Editing a nanobody against a rhodanese domain-containing protein

The target, a rhodanese domain-containing protein from leotiomyceta: MAEAPKWYDAYPKPRNTNPKAVSAKELLALFQAGATAGVDFLLIDLRRVDHEGGTIRGSINLPAQSLYPSLPVLLKICQSLPHVQQVVWYCGSSKGRGSRAAGWFSDLLEDHGINNIKSVILSGGITGWVQNGPDFVNLTEEYDERAW

The starting nanobody: QVQLVETGGGLVQPGGSLRLSCTASGFTFSRYMMNWVRQAPGKGLEWLSGILADGSLTYYADSVKGRFTISRDNAKNTLYLQMNSLQPDDTAVYFCAKPRGLLFFSGNPGDFDIWGQGTQVTVSS

Co-folded model of the target and the binder:
């Protein structure tokens, strides 16, 4: 049986194949310092059909399958937000979709000579996040234990 | 007025110790990760250490790991650097610095917008 084309075959491969990562504990510490997703940083949930079991507080759901054409507008949005210096990407585990999205946005920042905004992945994704314990679950909107 | 003021520098013999302090005013100190950076004579800026806003995680450059300890007291708006086993090549001006925004971790001095005046540390016999 022939394998179906991958959704990302429609788009260029990112030049940055190893985007920087932040840990779940680092993101928790940022929330505990009083940071607000959507104000002090952007937090992008890349899940589509697997978007279940909750999302990290303040996430914007932008499915990876339709993300690429929207990246230029997302950059304009980031530049209009005076306190945003980081965009954090995640999916289930952040190994595939997260790395690709972060790489694409990193390339876009480089192409525009933008050095004051960083594109990073959440290491371990939402799965790793909820596995870290109650403090992380408490920051998970619409948390459903059954999905994990 | 946003301000960072370093103190505690001075002359010390090789193998000695110093404790640097950095007092912050004019911003909510407890919301920001904080950093120590040094500049040796005729050299560029070298990032040394960082600490998250709540003190939960600390970071060190390889050149100082195991000898230097960063800490903070948010109730006193003060950042510290305990420097042990000092050697002549630790001679530099030491700065504390604040990033422009609420960052996870950054060892890049280009991300820092507020700097102290610096305090001189001289390690010499």
């Amino acid at each position: 049986m022939a394998e179906a084309p991958k959704w990302y075959d429609a788009y260029p491969k990112p030049r940055n194949t190893n985007p920087k990562a932040v840990s779940a504990k680092e993101l928790l510490a940022l929330f505990q310092a009083g940071a607000t997703a959507g104000v002090d940083f952007l937090l992008i949930d890349l899940r589509r059909v697997d978007h279940e079991g909750g999302t990290i507080r303040g996430s914007i759901n932008l499915p990876a399958q339709s993300l690429y054409p929207s990246l230029p507008v997302l950059l304009k949005i980031c530049q209009s937000l005076p306190h945003v210096q980081q965009v954090v990407w995640y999916c289930g585990s952040s190994k595939g979709r997260g790395s690709r999205a972060a790489g694409w946005f990193s390339d876009l920042l480089e192409d525009h000579g933008i050095n004051n905004i960083k594109s990073v992945i959440l290491s371990g994704g939402i799965t790793g996040w909820v596995q870290n314990g109650p403090d992380f679950v408490n920051l998970t909107e619409e948390y459903d234990e059954r999905a994990w | 007025q946003v301000q960072l003021v370093e103190t505690g520098g001075g002359l010390v013999q090789p193998g000695g110790s110093l404790r640097l302090s950095c007092t912050a005013s004019g911003f909510t100190f407890s919301r920001y990760m904080m950093n120590w950076v040094r500049q040796a004579p005729g050299k560029g800026l070298e990032w040394l250490s960082g600490i998250l806003a709540d003190g939960s995680l600390t970071y060190y450059a390889d050149s100082v790991k195991g000898r230097f300890t960063i800490s903070r007291d948010n109730a006193k708006n003060t950042l510290y650097l305990q420097m042990n086993s000092l050697q002549p090549d630790d001679t530099a001006v030491y700065f504390c610095a604040k990033p422009r925004g609420l960052l996870f971790f950054s060892g890049n001095p280009g991300d820092f917008d507020i700097w102290g005046q610096g305090t001189q540390v001289t390690v010499s016999s």

The site spans the target's Lys20 to Ala35, partly helical, together with Asp40, Gln85, Gln86 and residues from Asn115 to Val120. Numbering is sequential along each chain, with no antibody scheme. All structures and binding effects here are model predictions, and experiments might show otherwise.

Each round edits the template, the best design so far. Edited residues are always the binder's, and the residues they touch are the target's.

Round 1. Leu57 in CDR2 grazes Glu26, while Leu103 in CDR3 rests against Gln85 and Gln86. What do L57K and L103W do? Result: The variant is a far poorer predicted binder. It has no reliable placement on the target. Tryptophan may be too bulky beside the glutamines, but either edit could be responsible.

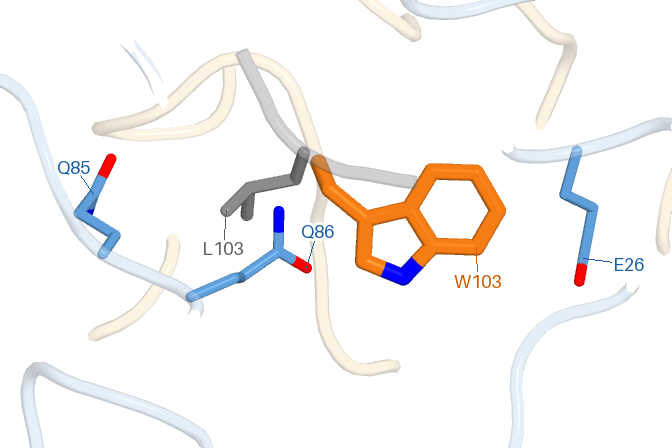
L103W overlaid on the template's pose, with the old side chain gray, the new one orange and target Glu26, Gln85 and Gln86 blue. Throughout, dashed lines are the polar contacts of just the one model drawn; the text goes by what most predictions agree on, which may be fewer bonds.

Round 2. Asp54 in CDR2 brushes Ala29 and Gln32, and Phe105 in CDR3 just reaches Glu26. How do D54M and F105R fare? Result: They make a much poorer predicted binder. Its position is uncertain, and the light original contacts do not explain the loss.

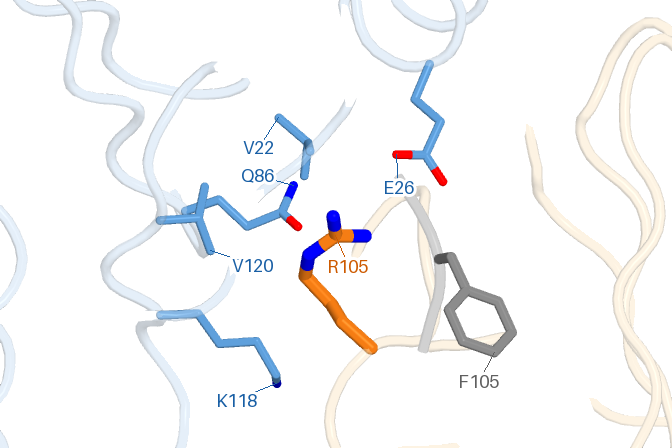
F105R overlaid on the template's pose, near target Val22, Glu26, Lys118 and Val120.

Round 3. Leu103 lies against Gln85 and Gln86, while Phe104 nestles among Val22, Glu26, Leu27, Leu30, Gln86 and Val88. What follows from L103M and F104T? Result: A far poorer predicted binder emerges, with no dependable pose. Small, polar threonine may suit this largely nonpolar patch badly, though its effect is not isolated.

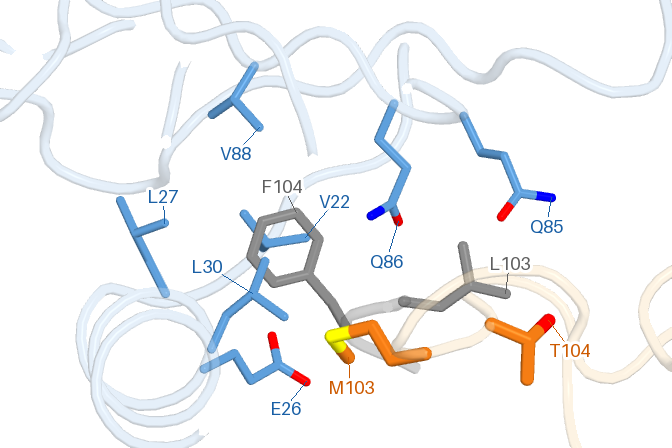
F104T and L103M on the template's pose, with target Val22, Leu30, Gln85 and Gln86.

Round 4. Leu102 in CDR3 touches Ala35 and Asp40, and its backbone hydrogen-bonds to Gln86. Phe104 covers the patch around Val22 and Leu30. What about L102V with F104Q? Result: This is a much poorer predicted binder. Its contacts are unresolved, but shortening one side chain and making the other polar plausibly buries less hydrophobic surface.

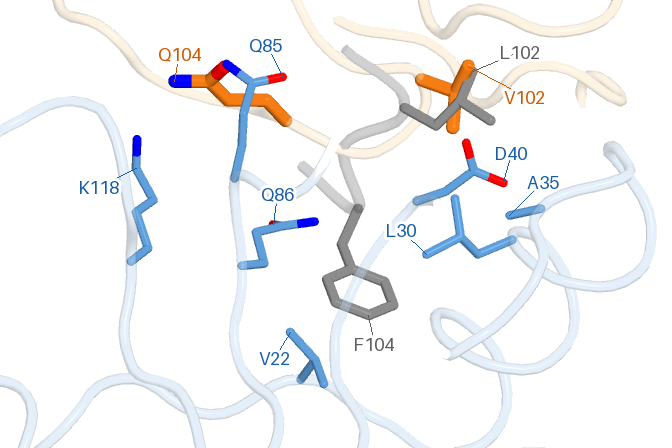
F104Q and L102V on the template's pose, with target Val22, Leu30, Ala35 and Asp40.

Round 5. In CDR3, Arg100 skims Gln85 and Asp111 forms a salt bridge with Lys118. What happens with R100S and D111H? Result: The pair yields a far poorer predicted binder that cannot be placed reliably. Histidine lacks the negative charge for the bridge, a likely cost, although losing arginine may also matter.

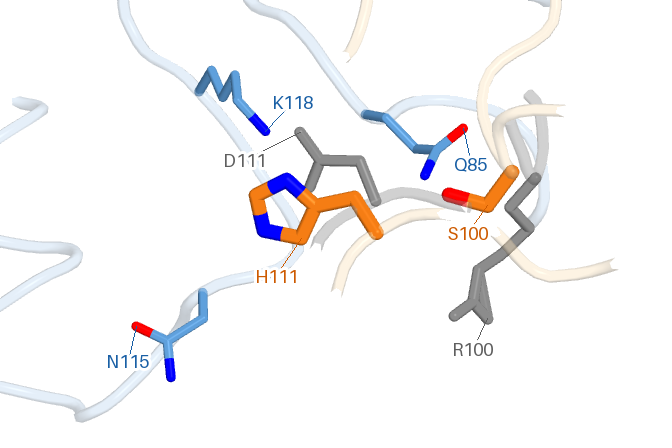
D111H and R100S on the template's pose, with target Gln85, Asn115 and Lys118.

Round 6. Arg31 in CDR1 hydrogen-bonds to the backbone of Gly34, and Phe104 sits against Val22, Leu30 and their neighbours. How do R31L and F104S compare? Result: The design is a poorer predicted binder, its pose unsettled. Leucine's side chain cannot donate that bond and serine offers little nonpolar surface, so both may contribute.

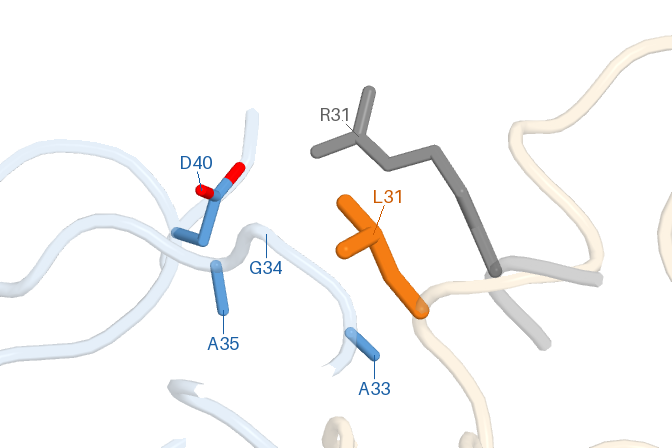
R31L beside target Ala33, Gly34, Ala35 and Asp40.

Round 7. With Arg31 still bonded to Gly34 and Phe104 on its nonpolar patch, what do R31N and F104W bring? Result: They give a far poorer predicted binder. No trustworthy pose is found. Tryptophan may overfill the space, or asparagine may fall short of Gly34.

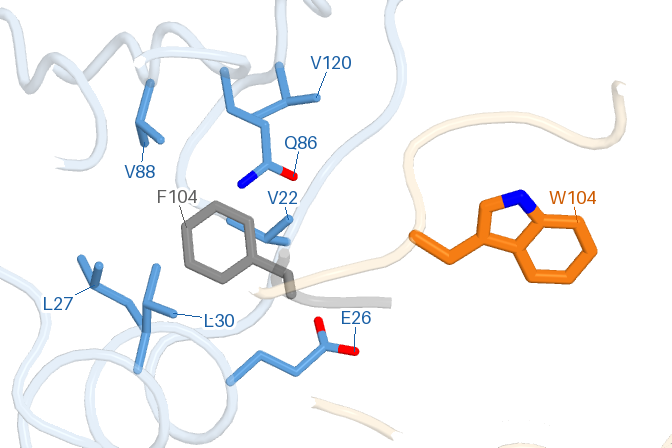
F104W on the template's pose, among target Val22, Leu27, Leu30 and Val88.

Round 8. Gly101 in CDR3 hydrogen-bonds through its backbone to Gln85, while Arg31 reaches Gly34. What is the effect of R31K and G101L? Result: A poorer predicted binder comes out, with uncertain contacts. Lysine keeps the charge but changes the bonding geometry, and leucine may restrict a loop shape that glycine allows.

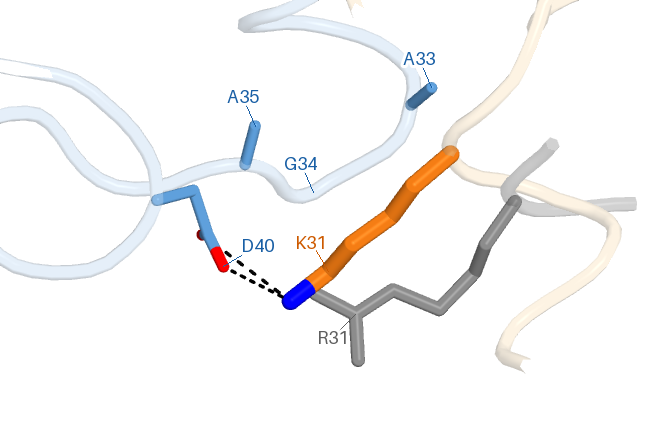
R31K beside target Ala33, Gly34, Ala35 and Asp40.

Round 9. Ala53 in CDR2 grazes Ala33, and Leu102 meets Ala35 and Asp40 while bonding to Gln86. What do A53M and L102F do? Result: The variant is a better predicted binder and becomes the template. Met53 presses against Leu30 and Ala33, and Phe102 adds Leu30 to the leucine's contacts, though binder Arg31 loses its bond to Gly34. Fuller coverage of the helix's nonpolar face probably helps, with neither edit separable from the other.

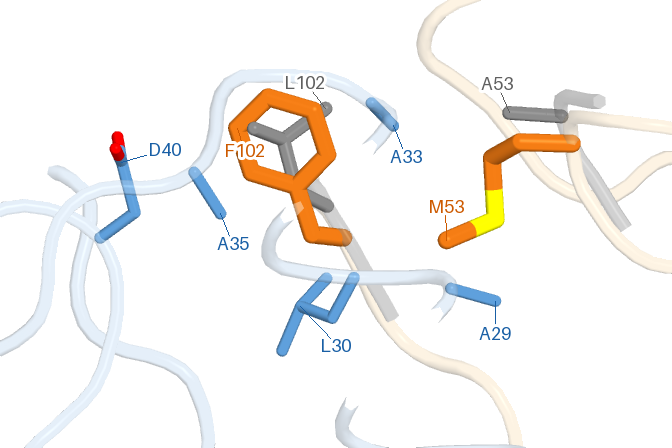
L102F and A53M with target Ala29, Leu30, Ala33, Ala35 and Asp40.

Round 10. Arg31 now only brushes Ala33 and Asp40, as Asp54 does Ala29 and Gln32. How do R31D and D54Q fare? Result: Together they make a much poorer predicted binder, lacking a clear pose. Repulsion between the new aspartate and target Asp40 is one possible cause.

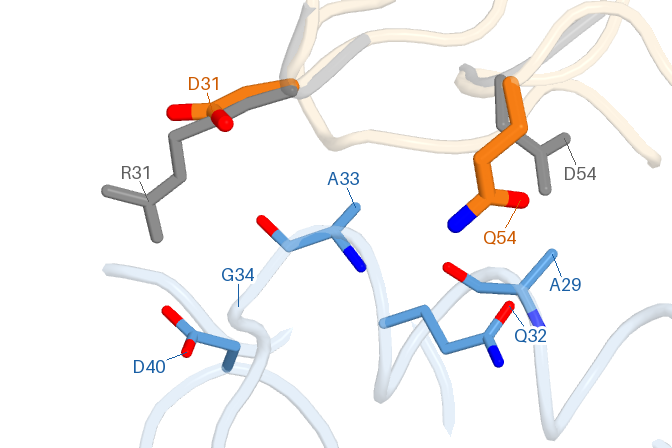
D54Q and R31D on the template's pose, with target Ala29, Gln32 and Asp40.

Round 11. Arg31 lightly touches Ala33 and Asp40, and Leu57 skims Lys25 and Glu26. What follows from R31L and L57A? Result: This design is a far poorer predicted binder and has no reliable placement. Such faint original contacts leave the size of the loss unexplained.

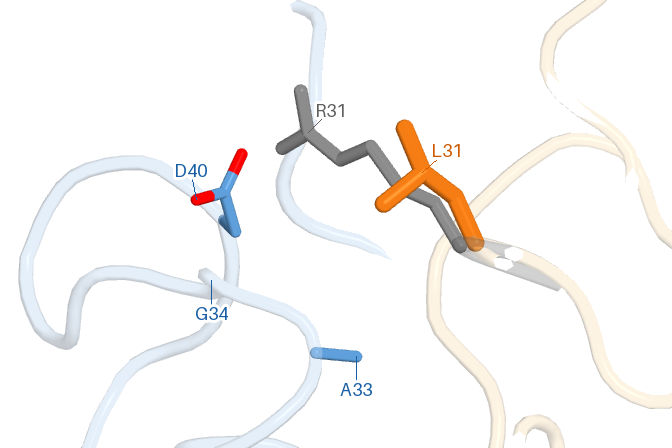
R31L near target Ala33, Gly34 and Asp40.

Round 12. Phe104 rests on Val22, Glu26, Leu30 and Gln86. What does F104Q do alone? Result: It makes a poorer predicted binder. The new contacts are uncertain, but this single edit suggests that a polar amide is ill suited to the surface of target Val22 and Leu30.

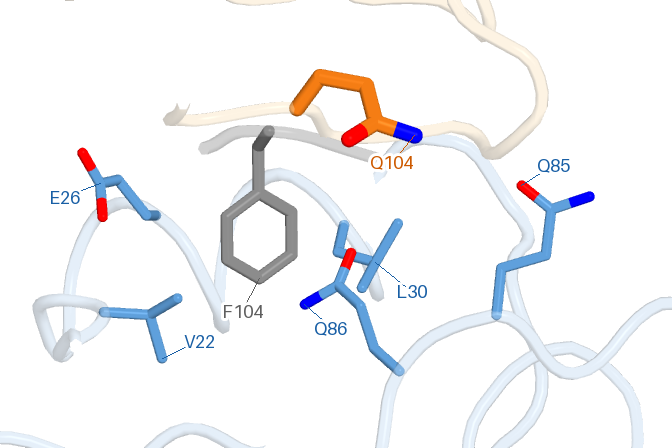
F104Q with target Val22, Glu26, Leu30 and Gln86.

Round 13. Asp54 just reaches Ala29 and Gln32, and Phe104 still meets Val22, Glu26, Leu30 and Gln86. What about D54N with F104V? Result: A better predicted binder emerges, and both edits enter the template. Asn54 settles against Ala29, while Val104 holds no steady contact. Elsewhere in the binder, Arg31 gains a salt bridge to Asp40, Met53 reaches Ala29 and the Arg100 backbone bonds to Gln85, but Phe102 loses Ala35 and its bond to Gln86. Neutralizing position 54, or shrinking 104 while keeping it nonpolar, may let the loops resettle.

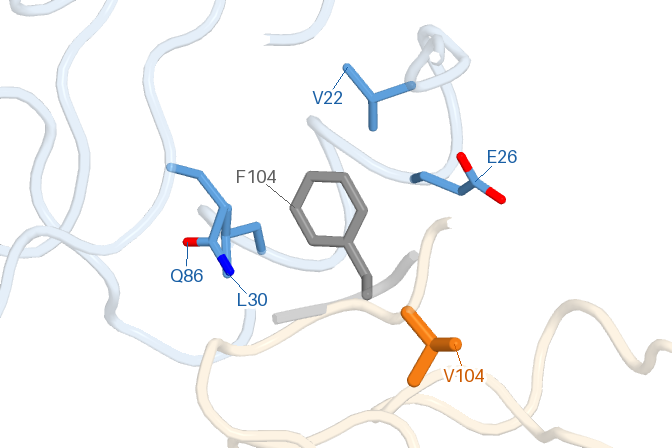
F104V with target Val22, Glu26, Leu30 and Gln86.

Round 14. In CDR2, Met53 covers Ala29, Leu30 and Ala33, and Tyr59 hydrogen-bonds to Glu26. What happens with M53E and Y59L? Result: The outcome is a far poorer predicted binder with no dependable pose. A charge facing nonpolar residues and the missing tyrosine hydroxyl are both plausible costs.

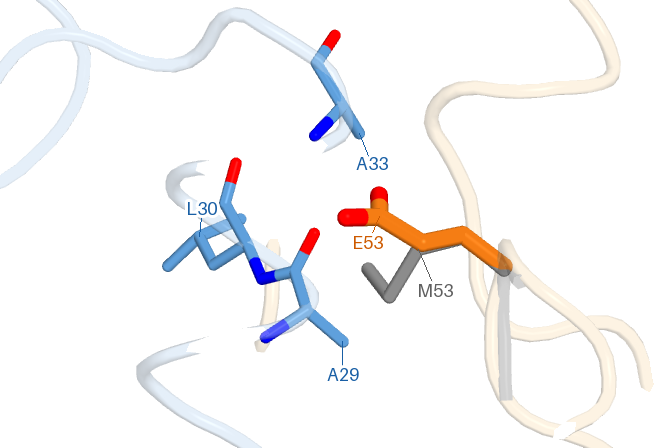
M53E on the template's pose, facing target Ala29, Leu30 and Ala33.

Round 15. Leu52 in CDR2 lies against Glu26. How does L52F compare? Result: It gives a poorer predicted binder. Phe52 meets Ala29 and Leu30 instead, and the pose shifts. Binder Leu57, Arg100 and Phe102 gain contacts, but Met53 leaves Ala29 and Phe105 leaves Gln86. The ring may compete for surface that Met53 already covers.

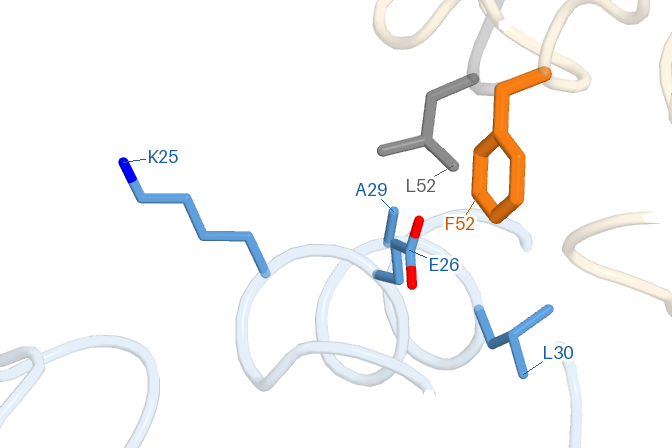
L52F beside target Lys25, Glu26, Ala29 and Leu30.

Round 16. Pro99 in CDR3 makes no lasting contact with the target. What does P99N do? Result: The variant is a far better predicted binder and becomes the template. Asn99 has no steady contact either, but neighbouring Arg100 now hydrogen-bonds to Gln85 and the backbones of Asn115 and Asn116. The binder loses the Arg31 salt bridge and the backbone bonds from Arg100 and Gly101 to Gln85. Removing proline's rigid ring probably frees the loop to reposition the arginine.

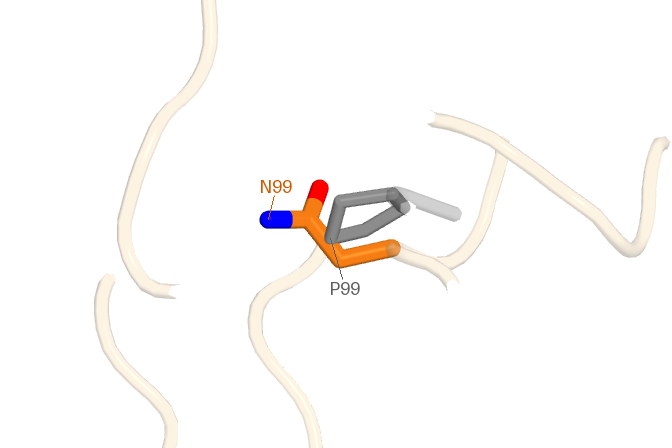
P99N, with no target residue near enough to draw.

Round 17. Arg100 bonds to Gln85, Asn115 and Asn116, close to the like charge of Lys118. Phe105 lies across Lys20, Ala21, Val22, Lys118 and Val120. What do R100L and F105D bring? Result: They produce a much poorer predicted binder. Leu100 only rests against Gln85, and Asp105 contacts just Lys20, forming a salt bridge. That bridge apparently cannot repay the lost hydrogen bonds and broad packing.

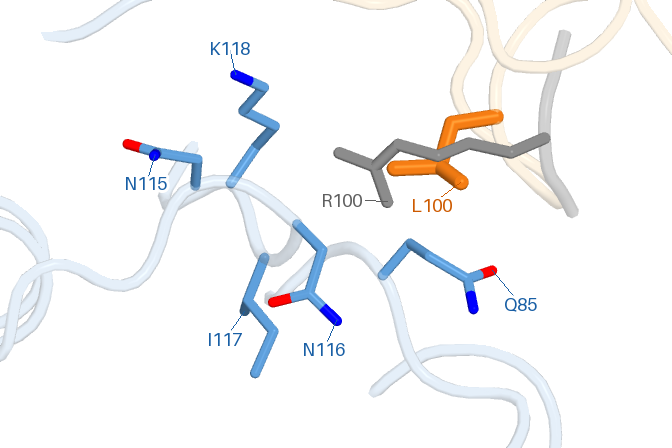
R100L with target Gln85, Asn115, Asn116 and Lys118.

The best design is the template from round 16, a far better predicted binder than the start. It carries A53M, D54N, P99N, L102F and F104V: QVQLVETGGGLVQPGGSLRLSCTASGFTFSRYMMNWVRQAPGKGLEWLSGILMNGSLTYYADSVKGRFTISRDNAKNTLYLQMNSLQPDDTAVYFCAKNRGFLVFSGNPGDFDIWGQGTQVTVSS

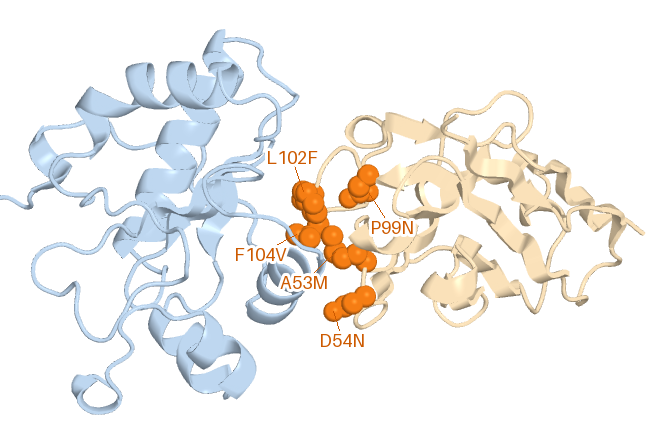
The final complex, target pale blue and binder pale orange, with side chains changed from the start as orange spheres.

Against this target, the predictions favor nonpolar coverage of the helix and the surface beside it. In the final model, binder Met53 covers Ala29 and Ala33, Phe102 spans Leu30, Ala33, Ala35 and Asp40, and compact Val104 now touches Val22, Glu26 and Leu30. Binder Leu52 rests on Glu26, Leu103 meets Gln85, Gln86 and Lys118, and the Phe105 ring covers the patch around Val22 and Val120.

Around that core they favor matched polar groups: binder Asn54 with Gln32, Tyr59 with Glu26, acidic Asp111 with Lys118, and long Arg100 with Gln85, Asn115 and Asn116, preceded by asparagine in place of proline.

The clearest things to avoid in the binder, from single edits, are phenylalanine at 52 and glutamine at 104. Paired edits also argue, less certainly, against other polar residues at 104, tryptophan at 103 or 104, charges at 53 or 105, and replacing Arg31, Leu57, Tyr59, Arg100, Gly101 or Asp111.